# Minibinder variants against a DUF7718 domain-containing protein

The target is a DUF7718 domain-containing protein from unclassified Aenigmarchaeota, or possibly one domain of it.

Target sequence: MWFIMKTKSEHGKRIIRVLETDENGDPISRFRTEIYTEKGQPINYVIQLEVKTKRLLKKEWKPVIRYNYSHEISHRDIYNLKGDKIKENLGFFKDLKHAIDYGIKDIKSNWEIYIEKFKSDKKWKP

Starting binder sequence: GFLSPKFASSYVSFLFAALGSNYSFDQLKNGKVPISEIAEDFKKVMTREDFEKAAKAALEFQKPYFDDEYIKEMEKIVKEILKKMQ

The predicted pose of the binder on its target:
């Protein structure tokens, strides 16, 4: 029998940083981070660049690029407007903290390029 | 057609991601990367000078975060590609 045990270290802290607003001051691009820790050490993460359609109420955020950790591998997913996705492994980081810092740095440095490519009809190519 | 320097940097970054996706660390170290094919692909879209600048920038961007031996192997691969682009 499997018991669900929940600790505070298993809850990811979600932080949202707005990158761009429309003429009314409403966010239209942002990135969010969710870092899951256990005993003060990161054990998992999601870092996602997102864009919003220009619609009133019930707007949805669409992923542009997502960095995360699965099967002990850091990788990223790259999306386009049509919903096509490419998954890329990221190589070998010094540790998980450095992988998180890289994902944040990469989005902060390149978010405009990533959004531009997301809006095109072209798939990302290696 | 040739990419602008801005998009050349993005294209080189995709090379590094593709290498991590398609090769284990041992394969990177043991010459399993198809250098000549990659060099020919880059020659279609940028000059050797632009590739070198973009690759150096990408490596410096990655150095603080990635394993030192991994960076060393990536630098070796970049040098091999540059040699084939001459």
């Amino acid at each position: 029998m499997w018991f669900i045990m929940k600790t505070k270290s298993e809850h990811g802290k979600r932080i949202i940083r707005v990158l761009e607003t429309d003429e009314n001051g409403d966010p239209i691009s942002r990135f969010r981070t969710e870092i899951y820790t256990e005993k003060g050490q990161p054990i998992n993460y999601v870092i996602q660049l997102e864009v919003k359609t220009k619609r009133l109420l019930k707007k949805e955020w669409k992923p542009v690029i997502r960095y995360n950790y699965s099967h002990e591998i850091s990788h990223r997913d790259i999306y386009n407007l049509k919903g096509d996705k490419i998954k890329e492994n990221l190589g070998f980081f010094k540790d998980l903290k450095h992988a998180i810092d890289y994902g944040i740095k990469d989005i902060k440095s390149n978010w405009e390029i990533y959004i531009e490519k997301f809006k095109s009809d072209k798939k990302w190519k290696p | 057609g040739f990419l602008s320097p801005k998009f050349a940097s993005s294209y080189v970054s995709f090379l590094f991601a593709a290498l991590g996706s398609n090769y284990s660390f041992d394969q990177l170290k043991n010459g399993k990367v198809p250098i000549s094919e990659i060099a020919e692909d880059f020659k279609k879209v940028m000059t050797r000078e632009d590739f070198e600048k973009a690759a150096k920038a990408a490596l410096e961007f990655q150095k603080p975060y990635f394993d030192d031996e991994y960076i060393k192997e990536m630098e070796k691969i970049v040098k091999e590609i540059l040699k084939k682009m001459q």

All structures and outcomes here are computed predictions, not measurements.

## 1. F14N

If F14N is tested, it should come out behind the starting design. In binder helix 1, F14 rests against target P126, whereas the smaller, polar asparagine meets target K125. Binder F61 also loses contact with target S109, and binder P64 loses its backbone hydrogen bond to target K94, suggesting a wider shift in fit.

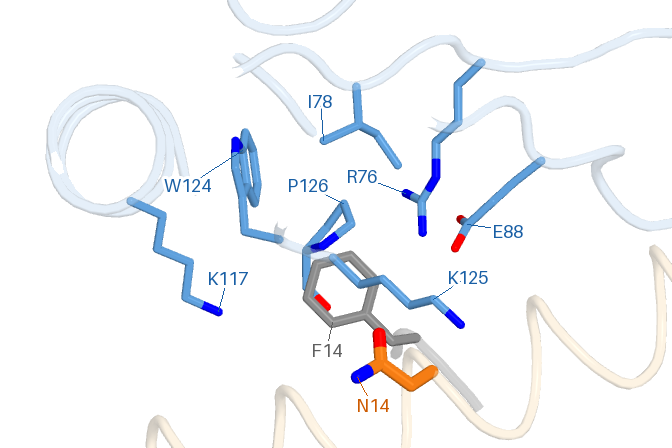
F14N near target K125 and P126, with the old side chain gray, the new one orange and target residues blue. Only one of the repeated predictions is pictured each time, with dashes for its possible hydrogen bonds; the text counts only contacts that most of the models share.

## 2. F66Y

In brief, the prediction for F66Y is much worse. F66, in the binder loop between helices 4 and 5, nestles against target G91, F92, F93 and Y102. The added hydroxyl may be hard to accommodate in this aromatic patch, but the mutant has no reliable pose to confirm that.

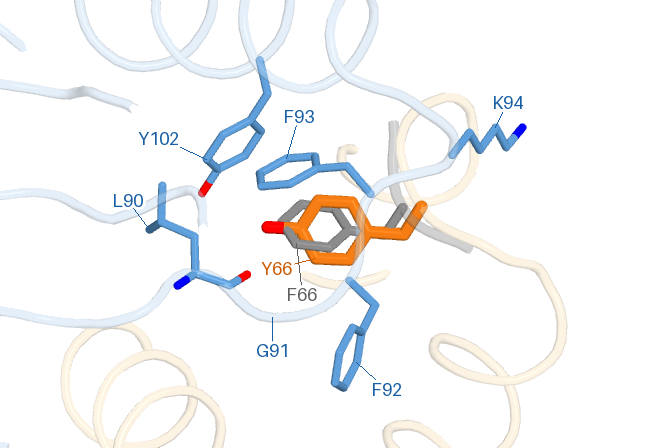
F66Y laid onto the earlier design's pose, near target F92, F93 and Y102.

## 3. F66D

Our model estimates that F66D diminishes binding. The mutant cannot be placed with confidence. Aspartate removes the ring that meets target F92, F93 and Y102, and its charge is probably costly to bury there.

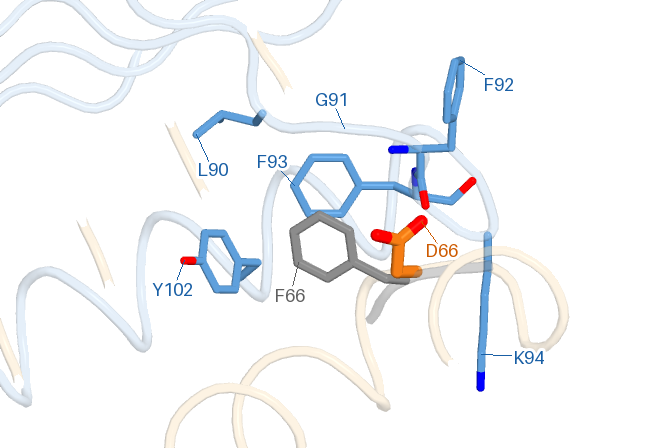
F66D overlaid on the earlier pose, beside target G91, F92, F93 and Y102.

## 4. S10G, Y65F and F66L

For S10G, Y65F and F66L together, predicted affinity is sharply down, and the binding mode is uncertain. Glycine may loosen binder helix 1, where S10 only grazes target I113 and K117. In the binder loop, Y65 loses its hydroxyl beside target H98, D101 and K105, and F66 loses its ring. No single mutation can be blamed.

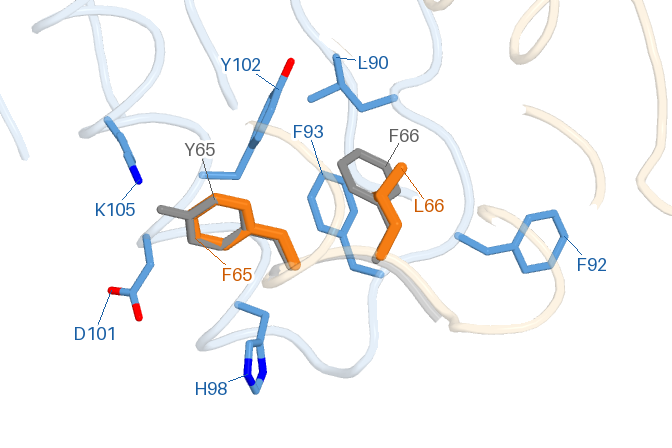
Y65F and F66L with target F92, F93, H98, D101 and Y102.

## 5. F14Y, F25A and F66H

If F14Y, F25A and F66H are tested together, they should come out level with the starting design. Binder Y14 keeps the contact with target P126 and adds E88, while A25 in binder helix 2 no longer reaches target F92. Binder H66 retains the phenylalanine's partners and hydrogen-bonds to the backbone of target L90. Gains and losses may cancel, and the set is not kept.

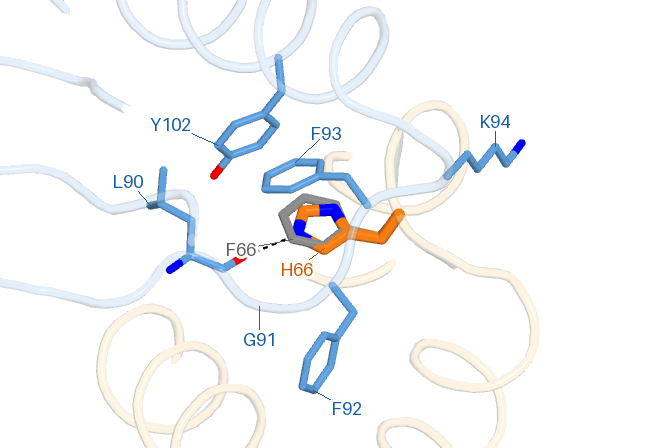
F66H among target L90, G91, F92, F93 and Y102.

## 6. F14E

In a word, the forecast for F14E is worse. A charged glutamate is probably a poor substitute for a ring lying against target P126, though there is no dependable pose from which to read new contacts.

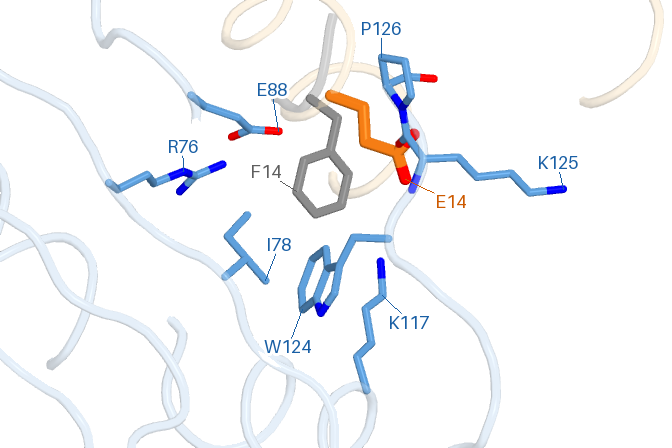
F14E placed on the earlier pose, near target E88, K125 and P126.

## 7. F25L

Our model estimates that F25L leaves binding about the same. Binder F25 leans on target F92, which leucine only brushes, so this contact seems to contribute little. F25 stays.

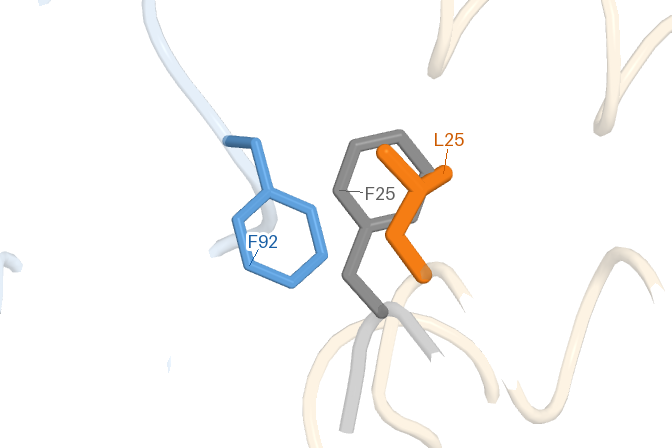
F25L beside target F92.

## 8. K84E

For K84E, predicted affinity is flat. Neither side chain at this position in binder helix 5 has a lasting contact with the target. A salt bridge appears between binder K6 and target E116 without evident benefit, and the mutation is dropped.

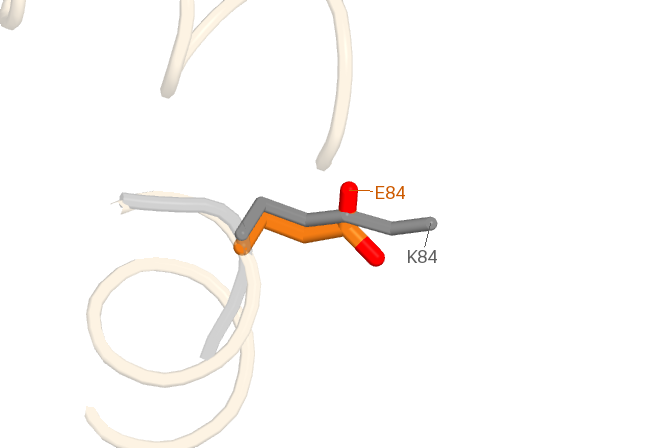
K84E, with no target residue close enough to be drawn.

## 9. F61W, Y65F and F66V

If F61W, Y65F and F66V are tested together, they should fall far behind the starting design. F61, in binder helix 4, lies against target Y102, K105, D106 and S109, and binder Y65 and F66 also touch Y102. Reshaping all three plausibly spoils the fit around that tyrosine, but the pose is unreliable and their effects cannot be separated.

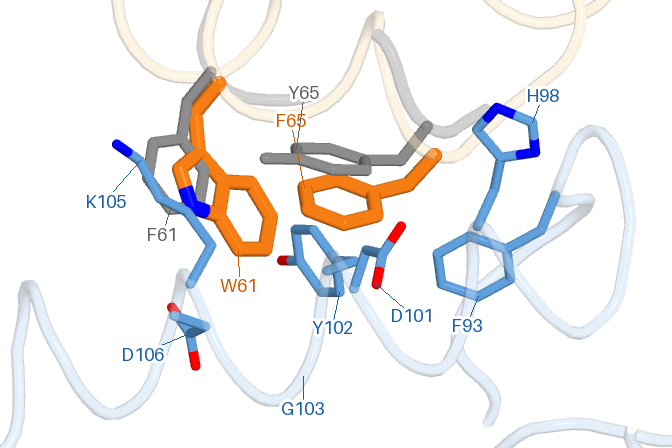
Y65F and F61W laid onto the earlier pose, near target H98, Y102, K105 and D106.

## 10. Y70R

Put briefly, Y70R is predicted to be much worse. Y70, in binder helix 5, covers target G91 and F92. Flexible, charged arginine probably cannot replace its ring on this uncharged surface, although the mutant's placement is unresolved.

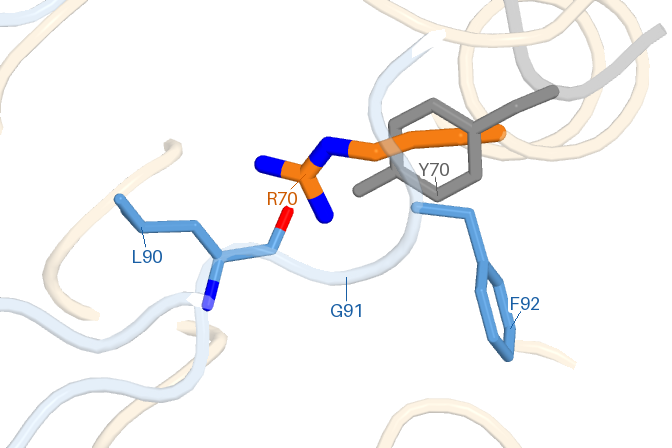
Y70R next to target L90, G91 and F92.

## 11. A17I

Our model estimates that A17I greatly boosts binding. In binder helix 1, alanine touches target E88, whereas isoleucine reaches target R76 and F92, probably filling space that a methyl group leaves empty.

The surrounding contacts shift too. Binder S10 gains a hydrogen bond to target N110, and binder Y11 meets target I113 and K117. Binder F14 leaves target P126, and binder F66 and Y70 leave target G91. This mutant becomes the best design so far.

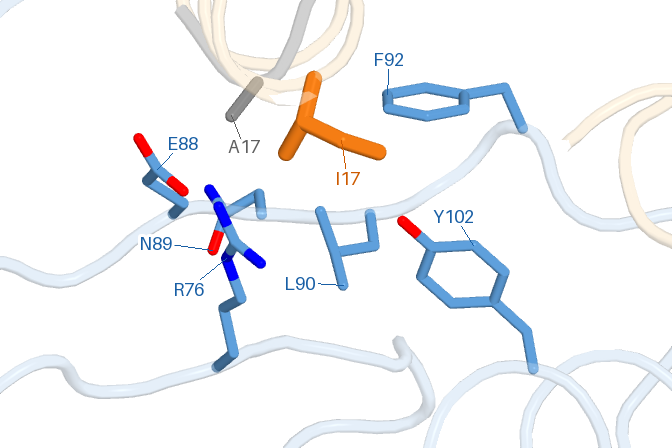
A17I with target R76, E88, F92 and Y102.

## 12. F14N

For F14N on the A17I background, predicted affinity is up. Here binder F14 starts against target N110, I113, Y114 and W124. Asparagine instead hydrogen-bonds to target R76 and Y114 and touches P126. Binder I17 gains target Y102, and binder K6 gains target I113, while binder Y11 loses target I113 and K117.

The same mutation is unfavorable in mutant 1, so I17 appears to seat the helix where the amide can find polar partners. F14N is carried forward.

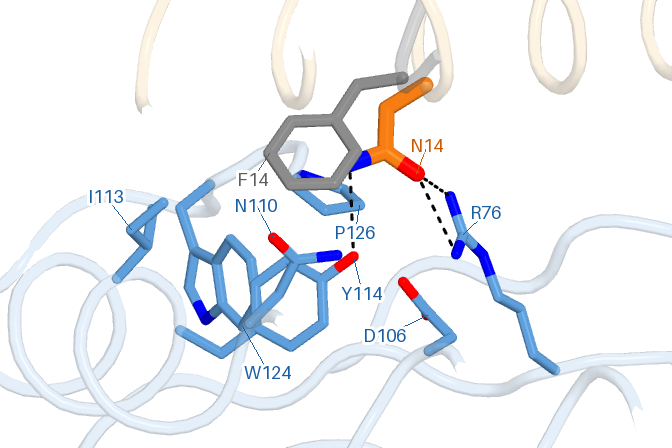
F14N near target R76, Y114, W124 and P126.

## 13. F7T, S10V and A18R

If F7T, S10V and A18R are tested together, they should come out ahead of the best design so far. All lie in binder helix 1. T7 preserves the contact with target I113. Where serine only skims target N110, I113 and Y114, the more hydrophobic V10 packs against them and W124. R18 trades alanine's faint contact with target E88 for a hydrogen bond to the backbone of target P126.

Binder Y11 also gains a hydrogen bond to target K117 and contact with W124. The credit cannot be divided, and all three mutations are kept.

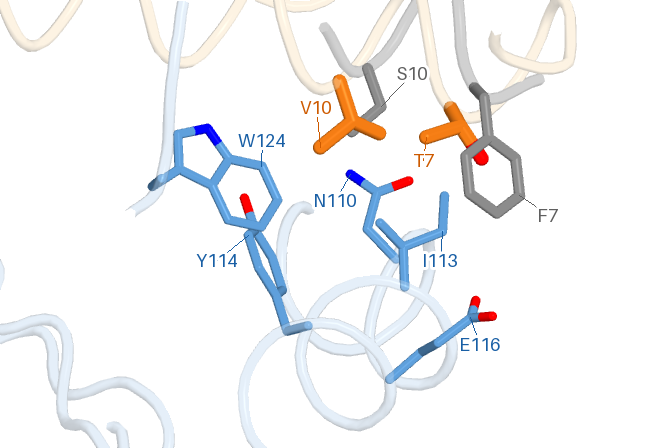
S10V and F7T facing target N110, I113, Y114 and W124.

## 14. F42Y

In a word, the prediction for F42Y is neutral. F42, in binder helix 3, touches target P126, but tyrosine has no stable partner on the target. Binder R18 and D41 also lose P126, and binder V10 loses target W124. The contacts do not explain why these losses cost so little. F42 stays.

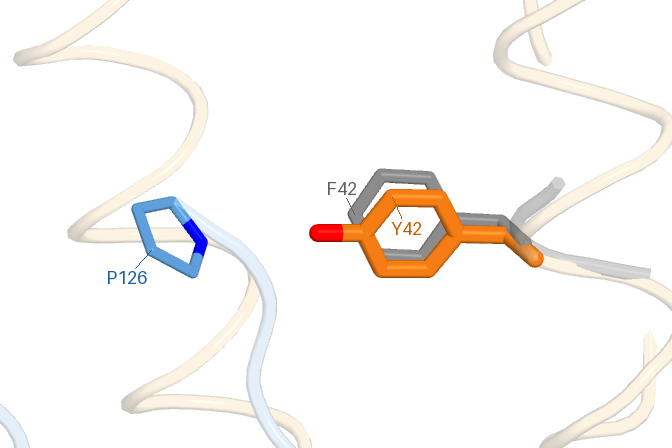
F42Y beside target P126.

## 15. R18N

Our model estimates that R18N leaves binding essentially unchanged. The shorter asparagine gives up the hydrogen bond to target P126 and only grazes target E88, while binder Q62 loses its hydrogen bond to target Y102. Both bonds appear dispensable, and the mutation is not adopted.

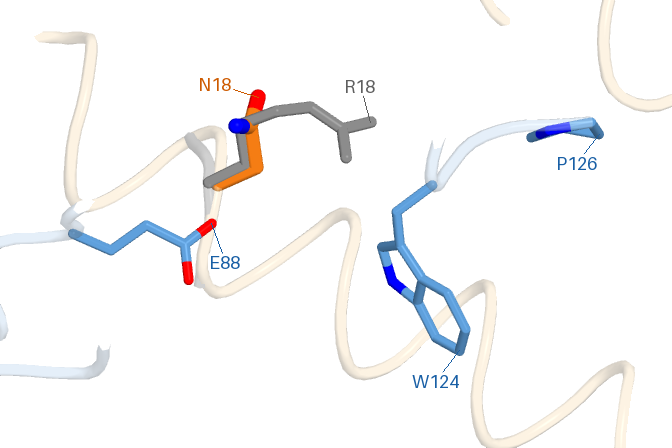
R18N with target E88, W124 and P126.

## 16. F66Y

For F66Y on the current background, predicted affinity is down. Tyrosine meets target F92, F93 and Y102 just as phenylalanine does, but neighboring binder D67 stops packing against F92. As in mutant 2, the hydroxyl may disturb how the loop sits. F66 is retained.

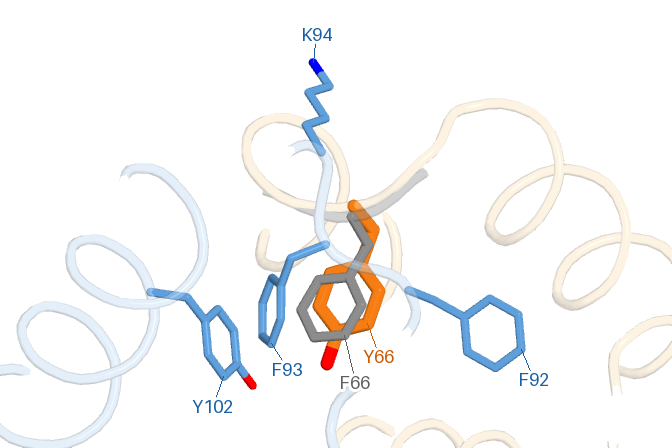
F66Y among target F92, F93, K94 and Y102.

## 17. R18F

If R18F is tested, it should finish level with the best design so far. Phenylalanine loses the hydrogen bond to target P126 and hardly reaches target E88. Binder V10 loses target W124, and binder D41 and F42 lose P126, while binder S13 gains a possibly compensating hydrogen bond to target Y102. R18 stays.

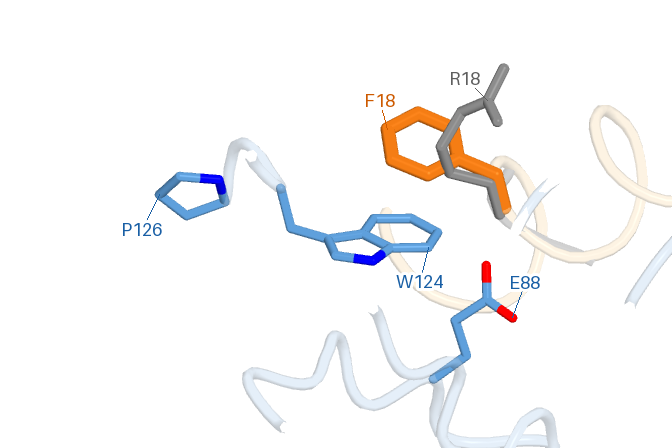
R18F near target E88, W124 and P126.

## The final design and what the target wants

The best design overall is mutant 13, carrying F7T, S10V, F14N, A17I and A18R. It is predicted to bind far better than the start, and its interface is modelled with confidence.

Final binder sequence: GFLSPKTASVYVSNLFIRLGSNYSFDQLKNGKVPISEIAEDFKKVMTREDFEKAAKAALEFQKPYFDDEYIKEMEKIVKEILKKMQ

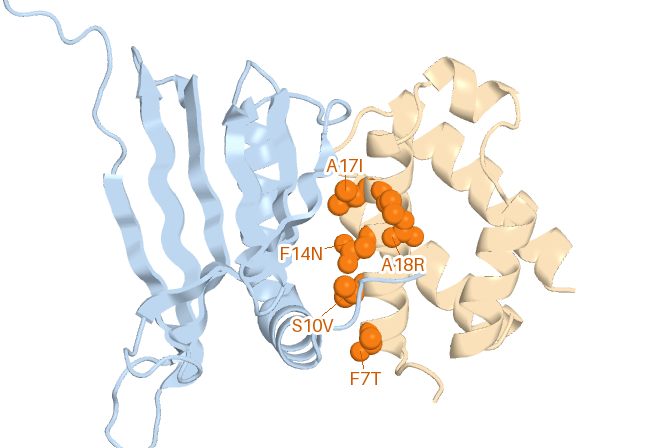
The final complex, with the target pale blue, the binder pale orange and side chains that differ from the start as orange spheres.

The predictions favor an aromatic cluster of binder F61, Y65, F66 and Y70 over the target surface around F92, F93 and Y102. Backbone hydrogen bonds from binder P64 and Y65 to target K94, and from binder D67 to target F92, accompany it. Single mutations support keeping F66 and Y70, while F61 and Y65 are changed only in combinations.

Along binder helix 1, they favor hydrophobic isoleucine at position 17 and, with it in place, asparagine at 14 to hydrogen-bond with target R76 and Y114. Binder T7, V10 and R18 help as a set, although position 18 also accepts asparagine or phenylalanine. Binder positions 25, 42 and 84 tolerate the single mutations tried.

The predictions argue against tyrosine or aspartate at binder position 66, arginine at 70, and glutamate or asparagine at 14 while 17 is alanine. They also disfavor both combinations that pair Y65F with an aliphatic residue at 66.